The target is a Bowman-Birk serine protease inhibitors family domain-containing protein from Panicoideae.

Target sequence: MPTPAPAPAADCSLNCSMQCGPQCEVNRTAGLAKCDTDYVPNWNGCYDSCTSCVCPHKSACANSGCVFGNCACDHTNASSCCQWCGQALLKTYFNCRNFEDRYVPYCINNCTNDSNKNCTPG

Starting binder: GSVDYDDVIEVFSALMWGPPGASATLSIDPKSEEDLAEIVEEIIEDFEIMAKLQGRDLEVVEVPSDDPNIVPLLLKFSDGREQIAELEVN

Co-folded model of the target and the binder:
């Protein structure tokens, strides 16, 4: 007795959706990498904005000795901006990471729906 | 058996920018000894990631404690500071 092959439409849909797991994992990995690479540019933007508000002159904070990763400088306003931006961007980073991890089921659902629309039984 | 990321970030920030020998306490609520080990490992990894994001190297060493409700972590930053995170088990 030959084993009946699964219905062509069912085989197509299952095969298409099985590719969604690996594809969505690639997307997650790329998103996590972007979380990492965005951190320093986001900090720089935060620091520029913060110091623009609190420093009486741009050159005063620019020559403070505060830089990304080193907020132990002798300028009180620059040091505060440096530390605040570091802490604020850590929250943003972990939110970014959590989003990428938790989006995988939605990515799979969207991919599965798209695959079903493009799947040709048969 | 979870820990709030906001609390982890606040503890890290206090230690990262604090004076040499600074300490900070982080409350955790593990469900078992296995869960405690997983929480501690996760916090250590988070500290290492946060230090790397700030452009620093960090070595974290779990230090023995006489108090079973305290898990002390020694944070050795690349600038020579040695800070203490006390994980308080509730």
């Amino acid at each position: 007795m030959p084993t009946p092959a699964p219905a062509p439409a069912a085989d197509c849909s299952l095969n298409c959706s099985m590719q969604c797991g690996p594809q969505c994992e690639v997307n997650r990995t790329a998103g996590l990498a972007k979380c990492d690479t965005d951190y320093v540019p986001n900090w720089n933007g935060c620091y520029d904005s913060c110091t623009s508000c609190v420093c009486p002159h741009k050159s005063a904070c620019a020559n403070s000795g505060c830089v990304f990763g080193n907020c132990a400088c002798d300028h009180t306003n620059a040091s505060s901006c440096c530390q605040w931006c570091g802490q604020a961007l850590l929250k943003t980073y972990f939110n970014c990471r959590n989003f990428e991890d938790r989006y995988v089921p939605y990515c799979i659902n969207n991919c599965t729906n798209d695959s079903n629309k493009n799947c040709t039984p048969g | 058996g979870s820990v709030d990321y906001d609390d982890v970030i606040e503890v890290f920030s206090a230690l990262m920018w604090g004076p040499p020998g600074a300490s900070a306490t982080l409350s955790i609520d593990p469900k078992s000894e296995e869960d405690l080990a997983e929480i501690v490992e996760e916090i250590i990894e988070d500290f290492e990631i946060m230090a790397k994001l700030q452009g620093r190297d960090l070595e974290v060493v779990e230090v023995p404690s006489d108090d079973p409700n305290i898990v002390p972590l020694l944070l050795k930053f690349s600038d020579g500071r040695e800070q203490i995170a006390e994980l308080e088990v509730n």

All structures and binding effects described here are computed, not measured.

The first mutant, L53F/R56Y, is a predicted loss against the starting design. On the binder's second helix, Leu53 lies against target Tyr39, Leu90 and Tyr93, and Phe53 trades Tyr39 for Phe68 and Phe94. In the following loop, Tyr56 rests on target Ala72, giving up Arg56's hydrogen bond to the Gly69 backbone. The pose shifts, and although binder Asp6 gains a hydrogen bond to target Asn95, binder Ser13, Asp46 and Ile49 lose their packing.

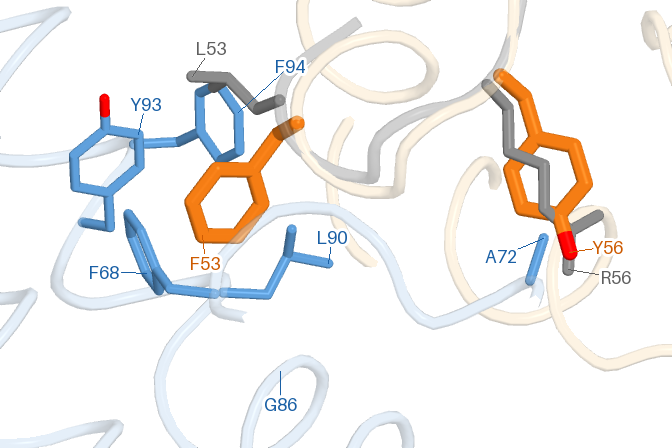
L53F/R56Y near target Phe68, Ala72, Leu90, Tyr93 and Phe94, with old side chains gray, new ones orange and target residues blue. These views use one predicted model apiece and draw its polar contacts as dashes; only those that persist from model to model count as bonds in the text.

S13H, on the first helix, also brings a predicted loss. Ser13 sits against target Gln87, and with histidine the binder cannot be placed reliably. The ring may be too bulky for this spot.

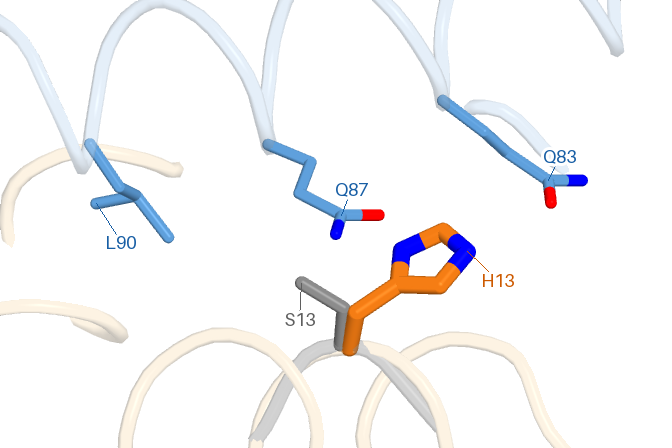
S13H, overlaid on the earlier pose, with target Gln83, Gln87 and Leu90.

D6N/S13P leaves predicted binding about level. Binder Asn6 only grazes target Lys91, where Asp6 forms a salt bridge, and the compact Pro13 keeps the contact with Gln87. The salt bridge appears dispensable, unless proline compensates for it.

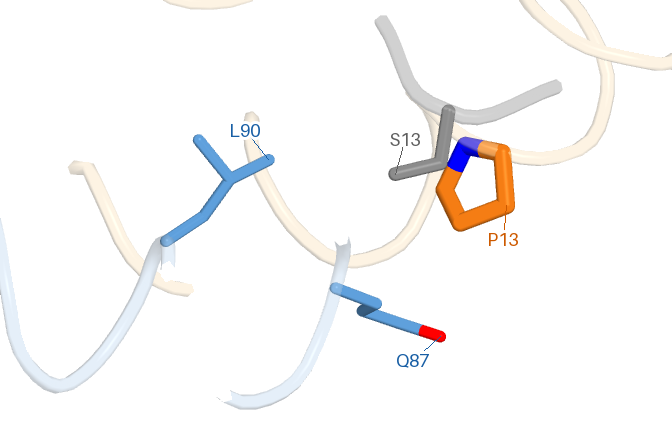
S13P with target Gln87 and Leu90.

E10D/D46A makes no appreciable predicted difference either. On the first helix, Glu10 hardly reaches target Gln87, whereas the shorter Asp10 hydrogen-bonds to it and forms a salt bridge with Lys91. On the second, Ala46 gives up Asp46's contact with target Phe94. Binder Trp17 picks up target Cys73 while Arg56 loses its hydrogen bond, so these changes may cancel.

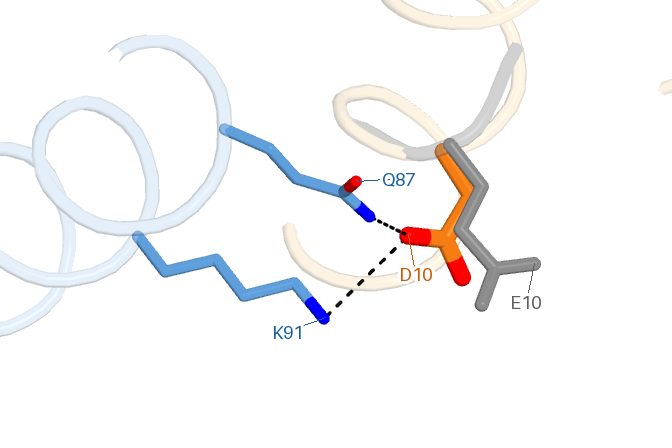
E10D with target Gln87 and Lys91.

With F12N/L53A comes a large predicted loss. Binder Phe12 and Leu53 meet target Leu90 from different helices, and the mutant has no dependable pose. Stripping hydrophobic surface from both is a likely cause, though their shares cannot be separated.

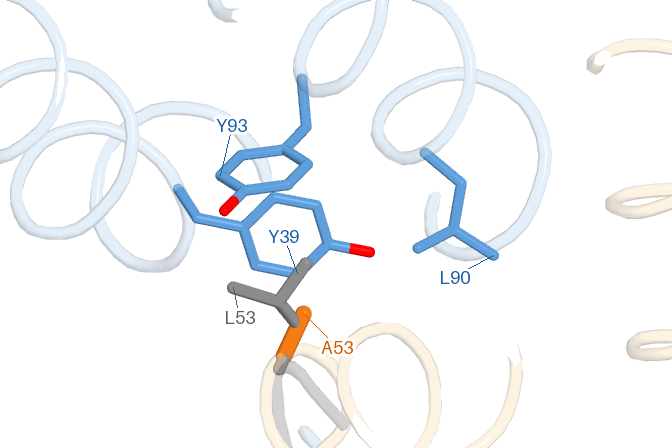
L53A, overlaid on the earlier pose, with target Tyr39, Leu90 and Tyr93.

W17S produces a large predicted loss by itself. The first helix's Trp17 lies against target Cys71 and Gln83, and serine leaves the binding arrangement uncertain. The broad indole ring probably serves as an anchor that a small hydroxyl side chain cannot replace.

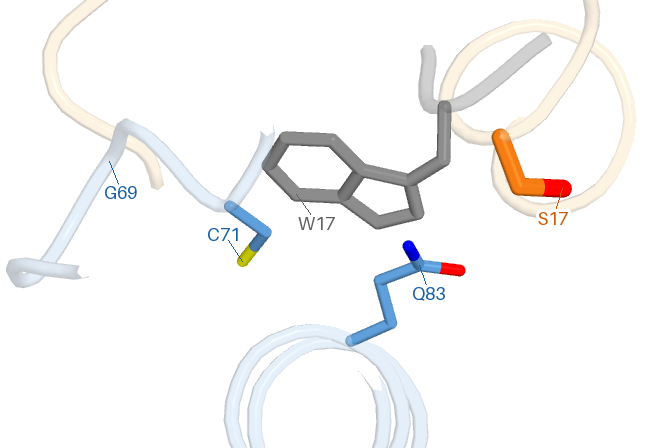
W17S, overlaid on the earlier pose, with target Gly69, Cys71 and Gln83.

For I9S, the predicted loss is again large. Ile9, on the first helix, nestles among target Leu90, Lys91 and Phe94, while the serine mutant finds no convincing fit. This patch, which includes lysine's hydrocarbon stem, seems to need a nonpolar partner.

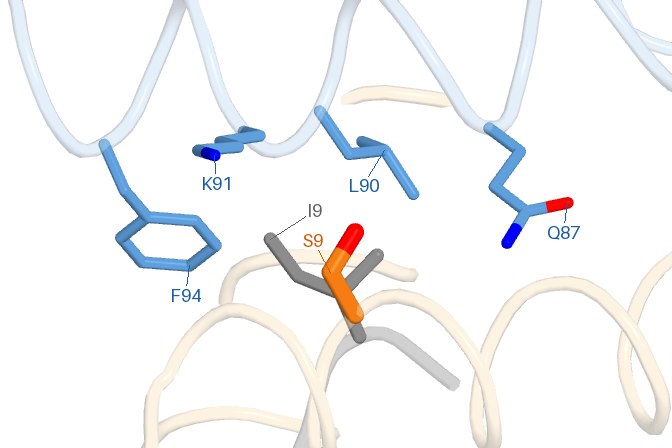
I9S with target Gln87, Leu90, Lys91 and Phe94.

S13A yields a predicted gain and becomes the incumbent. Binder Ala13 touches target Gln87 just as serine does, so no new contact accounts for it. Alanine favors helices and has no hydroxyl to bury, and its small size fits the earlier results with histidine and proline.

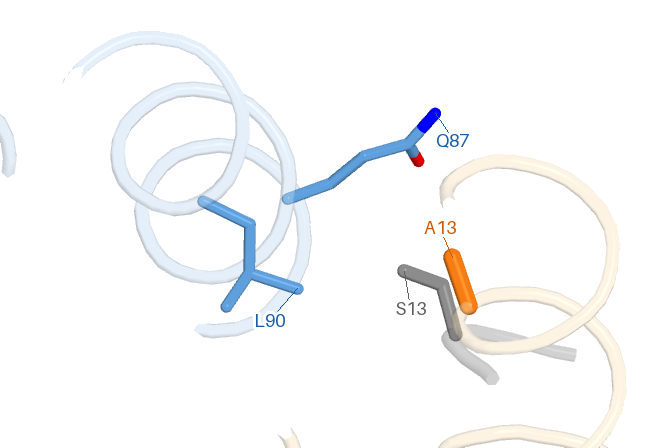
S13A with target Gln87 and Leu90.

Against this incumbent, L53Y/Q54R suffers a large predicted loss. It replaces both the binder's Leu53 packing and Gln54's hydrogen bond to target Tyr39, and no trustworthy pose results. Crowding by the larger side chains is plausible, but either mutation could be responsible.

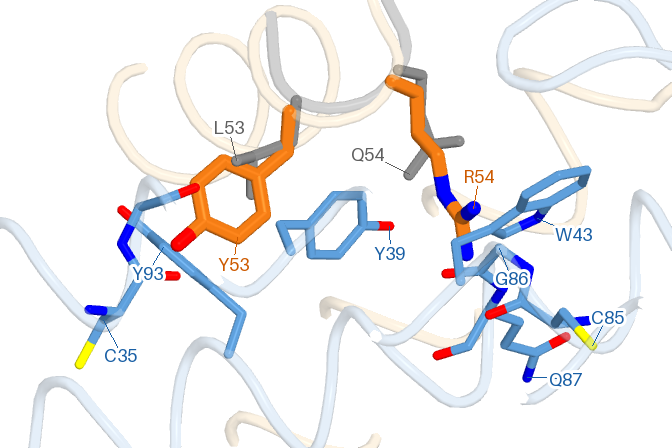
L53Y/Q54R, overlaid on the earlier pose, with target residues including Asp36, Tyr39, Trp43 and Tyr93.

M50V registers a predicted loss. Valine on the second helix still touches methionine's partners, target Leu90 and Phe94. Elsewhere, binder Ile9 and Trp17 add contacts with target Gln87 and Cys73, but Phe12 parts from Leu90 and Arg56 from Gly69. The short, branched valine may fill the space less well and reseat the helices.

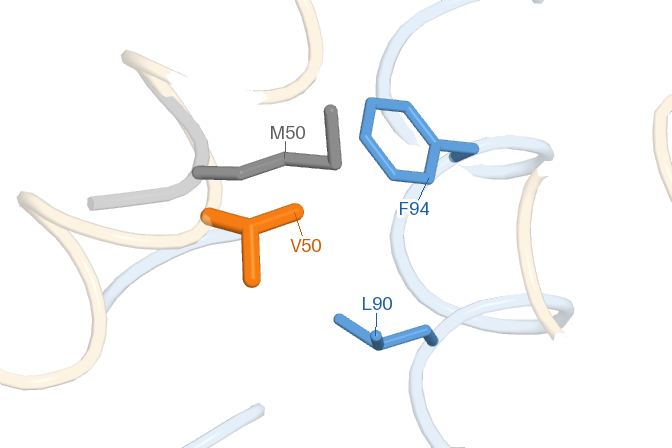
M50V with target Leu90 and Phe94.

A large predicted loss follows from F12L/R56L. The binder loses the aromatic ring beside target Leu90 and the side chain that hydrogen-bonds to Gly69, and its placement becomes doubtful. Both positions have now changed only in losing pairs, so neither can be blamed individually.

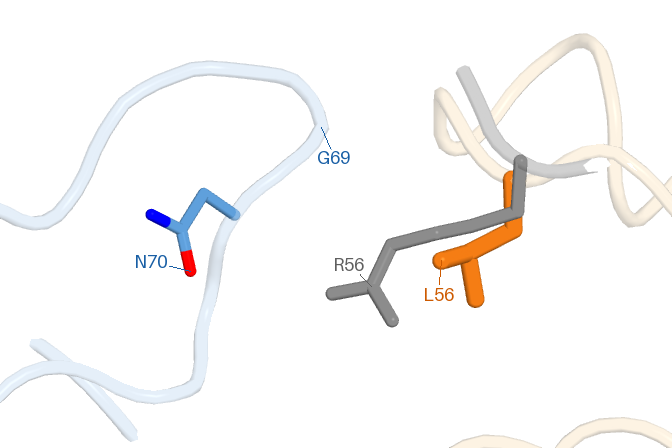
R56L with target Gly69 and Asn70.

D46E/L53V is predicted to be roughly neutral. Binder Glu46, like Asp46 in the incumbent, merely brushes target Phe94. Val53 retains target Tyr39 and Tyr93 but no longer reaches Leu90, while binder Gln54 adds packing on Tyr39. A somewhat smaller aliphatic residue seems tolerable at 53.

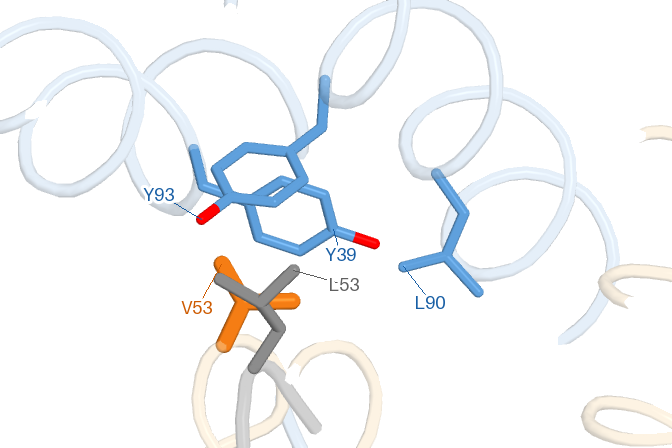
L53V with target Tyr39, Leu90 and Tyr93.

E10D/K52R delivers a predicted gain, and both mutations join the incumbent. Binder Asp10 again turns glutamate's glancing contacts into a hydrogen bond to target Gln87 and a salt bridge with Lys91. Neither lysine nor arginine at 52, on the second helix, engages the target consistently. The Asp10 bonds are an attractive explanation, but they also appear in the neutral E10D/D46A, so the credit stays with the pair.

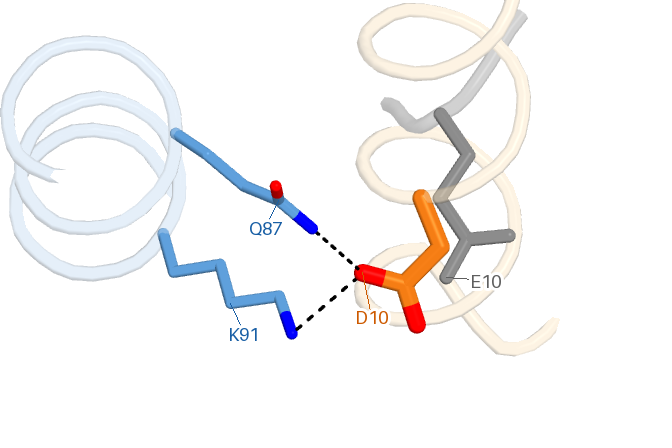
E10D with target Gln87 and Lys91.

R52L incurs a large predicted loss. The mutant lacks a reliable pose even though binder Arg52 has no lasting target contact, so the contacts do not explain the result. A long, positive side chain might matter to the binder's own structure or overall charge.

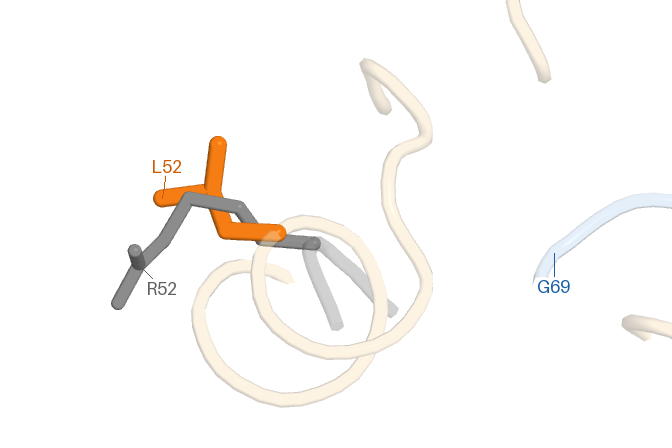
R52L with target Gly69.

I9V/D46A gives a predicted gain and takes over as the incumbent. Binder Val9 keeps isoleucine's contacts with target Leu90, Lys91 and Phe94 and adds Gln87, while Ala46 this time rests on Phe94, as Asp46 does. Valine preserves the nonpolar character that serine lacks, and alanine removes a charge beside an aromatic ring. Either could contribute.

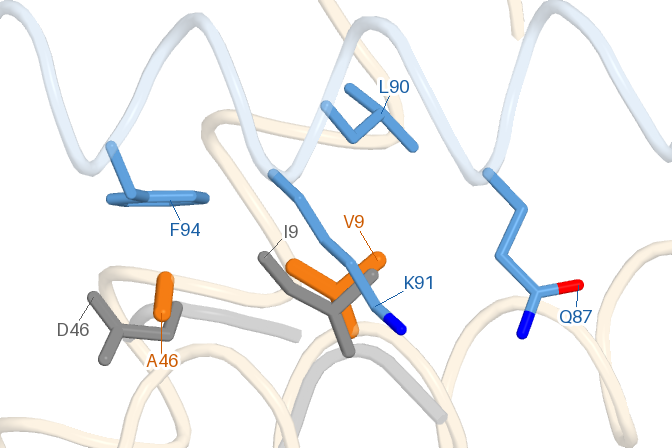
I9V/D46A with target Gln87, Leu90, Lys91 and Phe94.

M16F/L53I is a predicted gain, and both mutations are kept. Neither methionine nor phenylalanine at 16, on the first helix, holds a steady target contact, and binder Ile53 shares leucine's partners, target Tyr39, Leu90 and Tyr93. The contacts leave the gain unexplained, although subtler packing within the binder or at the interface is possible.

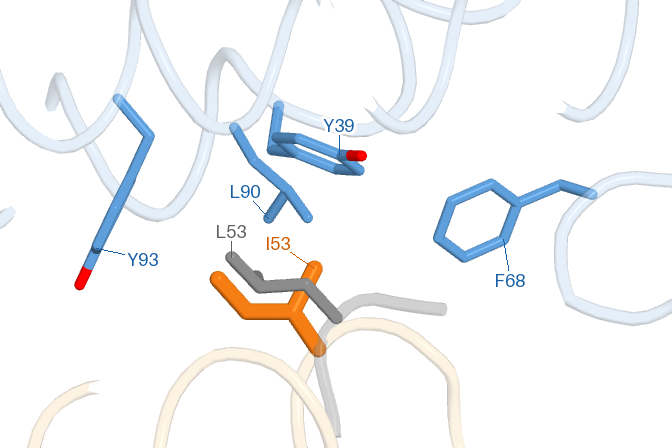
L53I with target Tyr39, Phe68, Leu90 and Tyr93.

This last incumbent is the best design overall. It carries I9V/E10D/S13A/M16F/D46A/K52R/L53I, with a confidently modelled interface and a large predicted gain over the start.

Final binder: GSVDYDDVVDVFAALFWGPPGASATLSIDPKSEEDLAEIVEEIIEAFEIMARIQGRDLEVVEVPSDDPNIVPLLLKFSDGREQIAELEVN

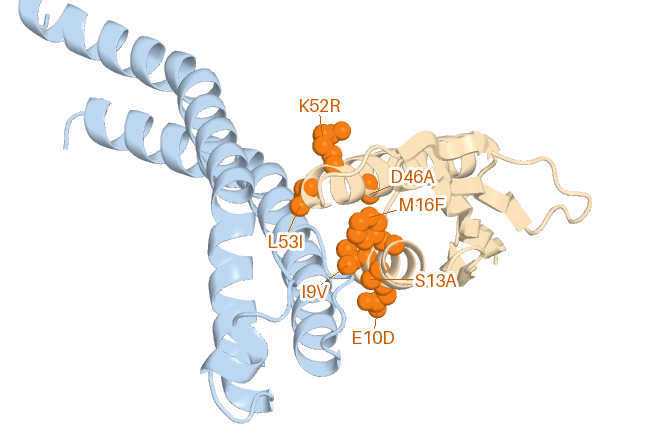
The whole final complex, with the target pale blue, the binder pale orange and side chains that differ from the start as orange spheres.

The predictions favor two binder helices covering the target's helical patch of Leu90, Tyr93 and Phe94 with nonpolar side chains. They favor valine or isoleucine at binder position 9, methionine at 50 and a mid-sized aliphatic residue at 53, supported by Tyr5, Phe12, Ala46 and Ile49. Binder Trp17 should stay to cover target Cys71, Gln83, Gly86 and Gln87, and position 13 should be small, preferably alanine.

Around this patch, the best model pairs binder Asp10 with target Gln87 and Lys91, Gln54 with Tyr39, and Arg56 with the Gly69 backbone, though none of these bonds is tested alone. Binder Arg52 and Phe16 are worth retaining despite lacking steady target contacts.

The clearest substitutions to avoid in the binder are serine at 9 or 17, histidine at 13, valine at 50 and leucine at 52. Alanine or aromatics at 53, and replacements of Phe12, Gln54 or Arg56, also accompany predicted losses, but only as parts of double mutants.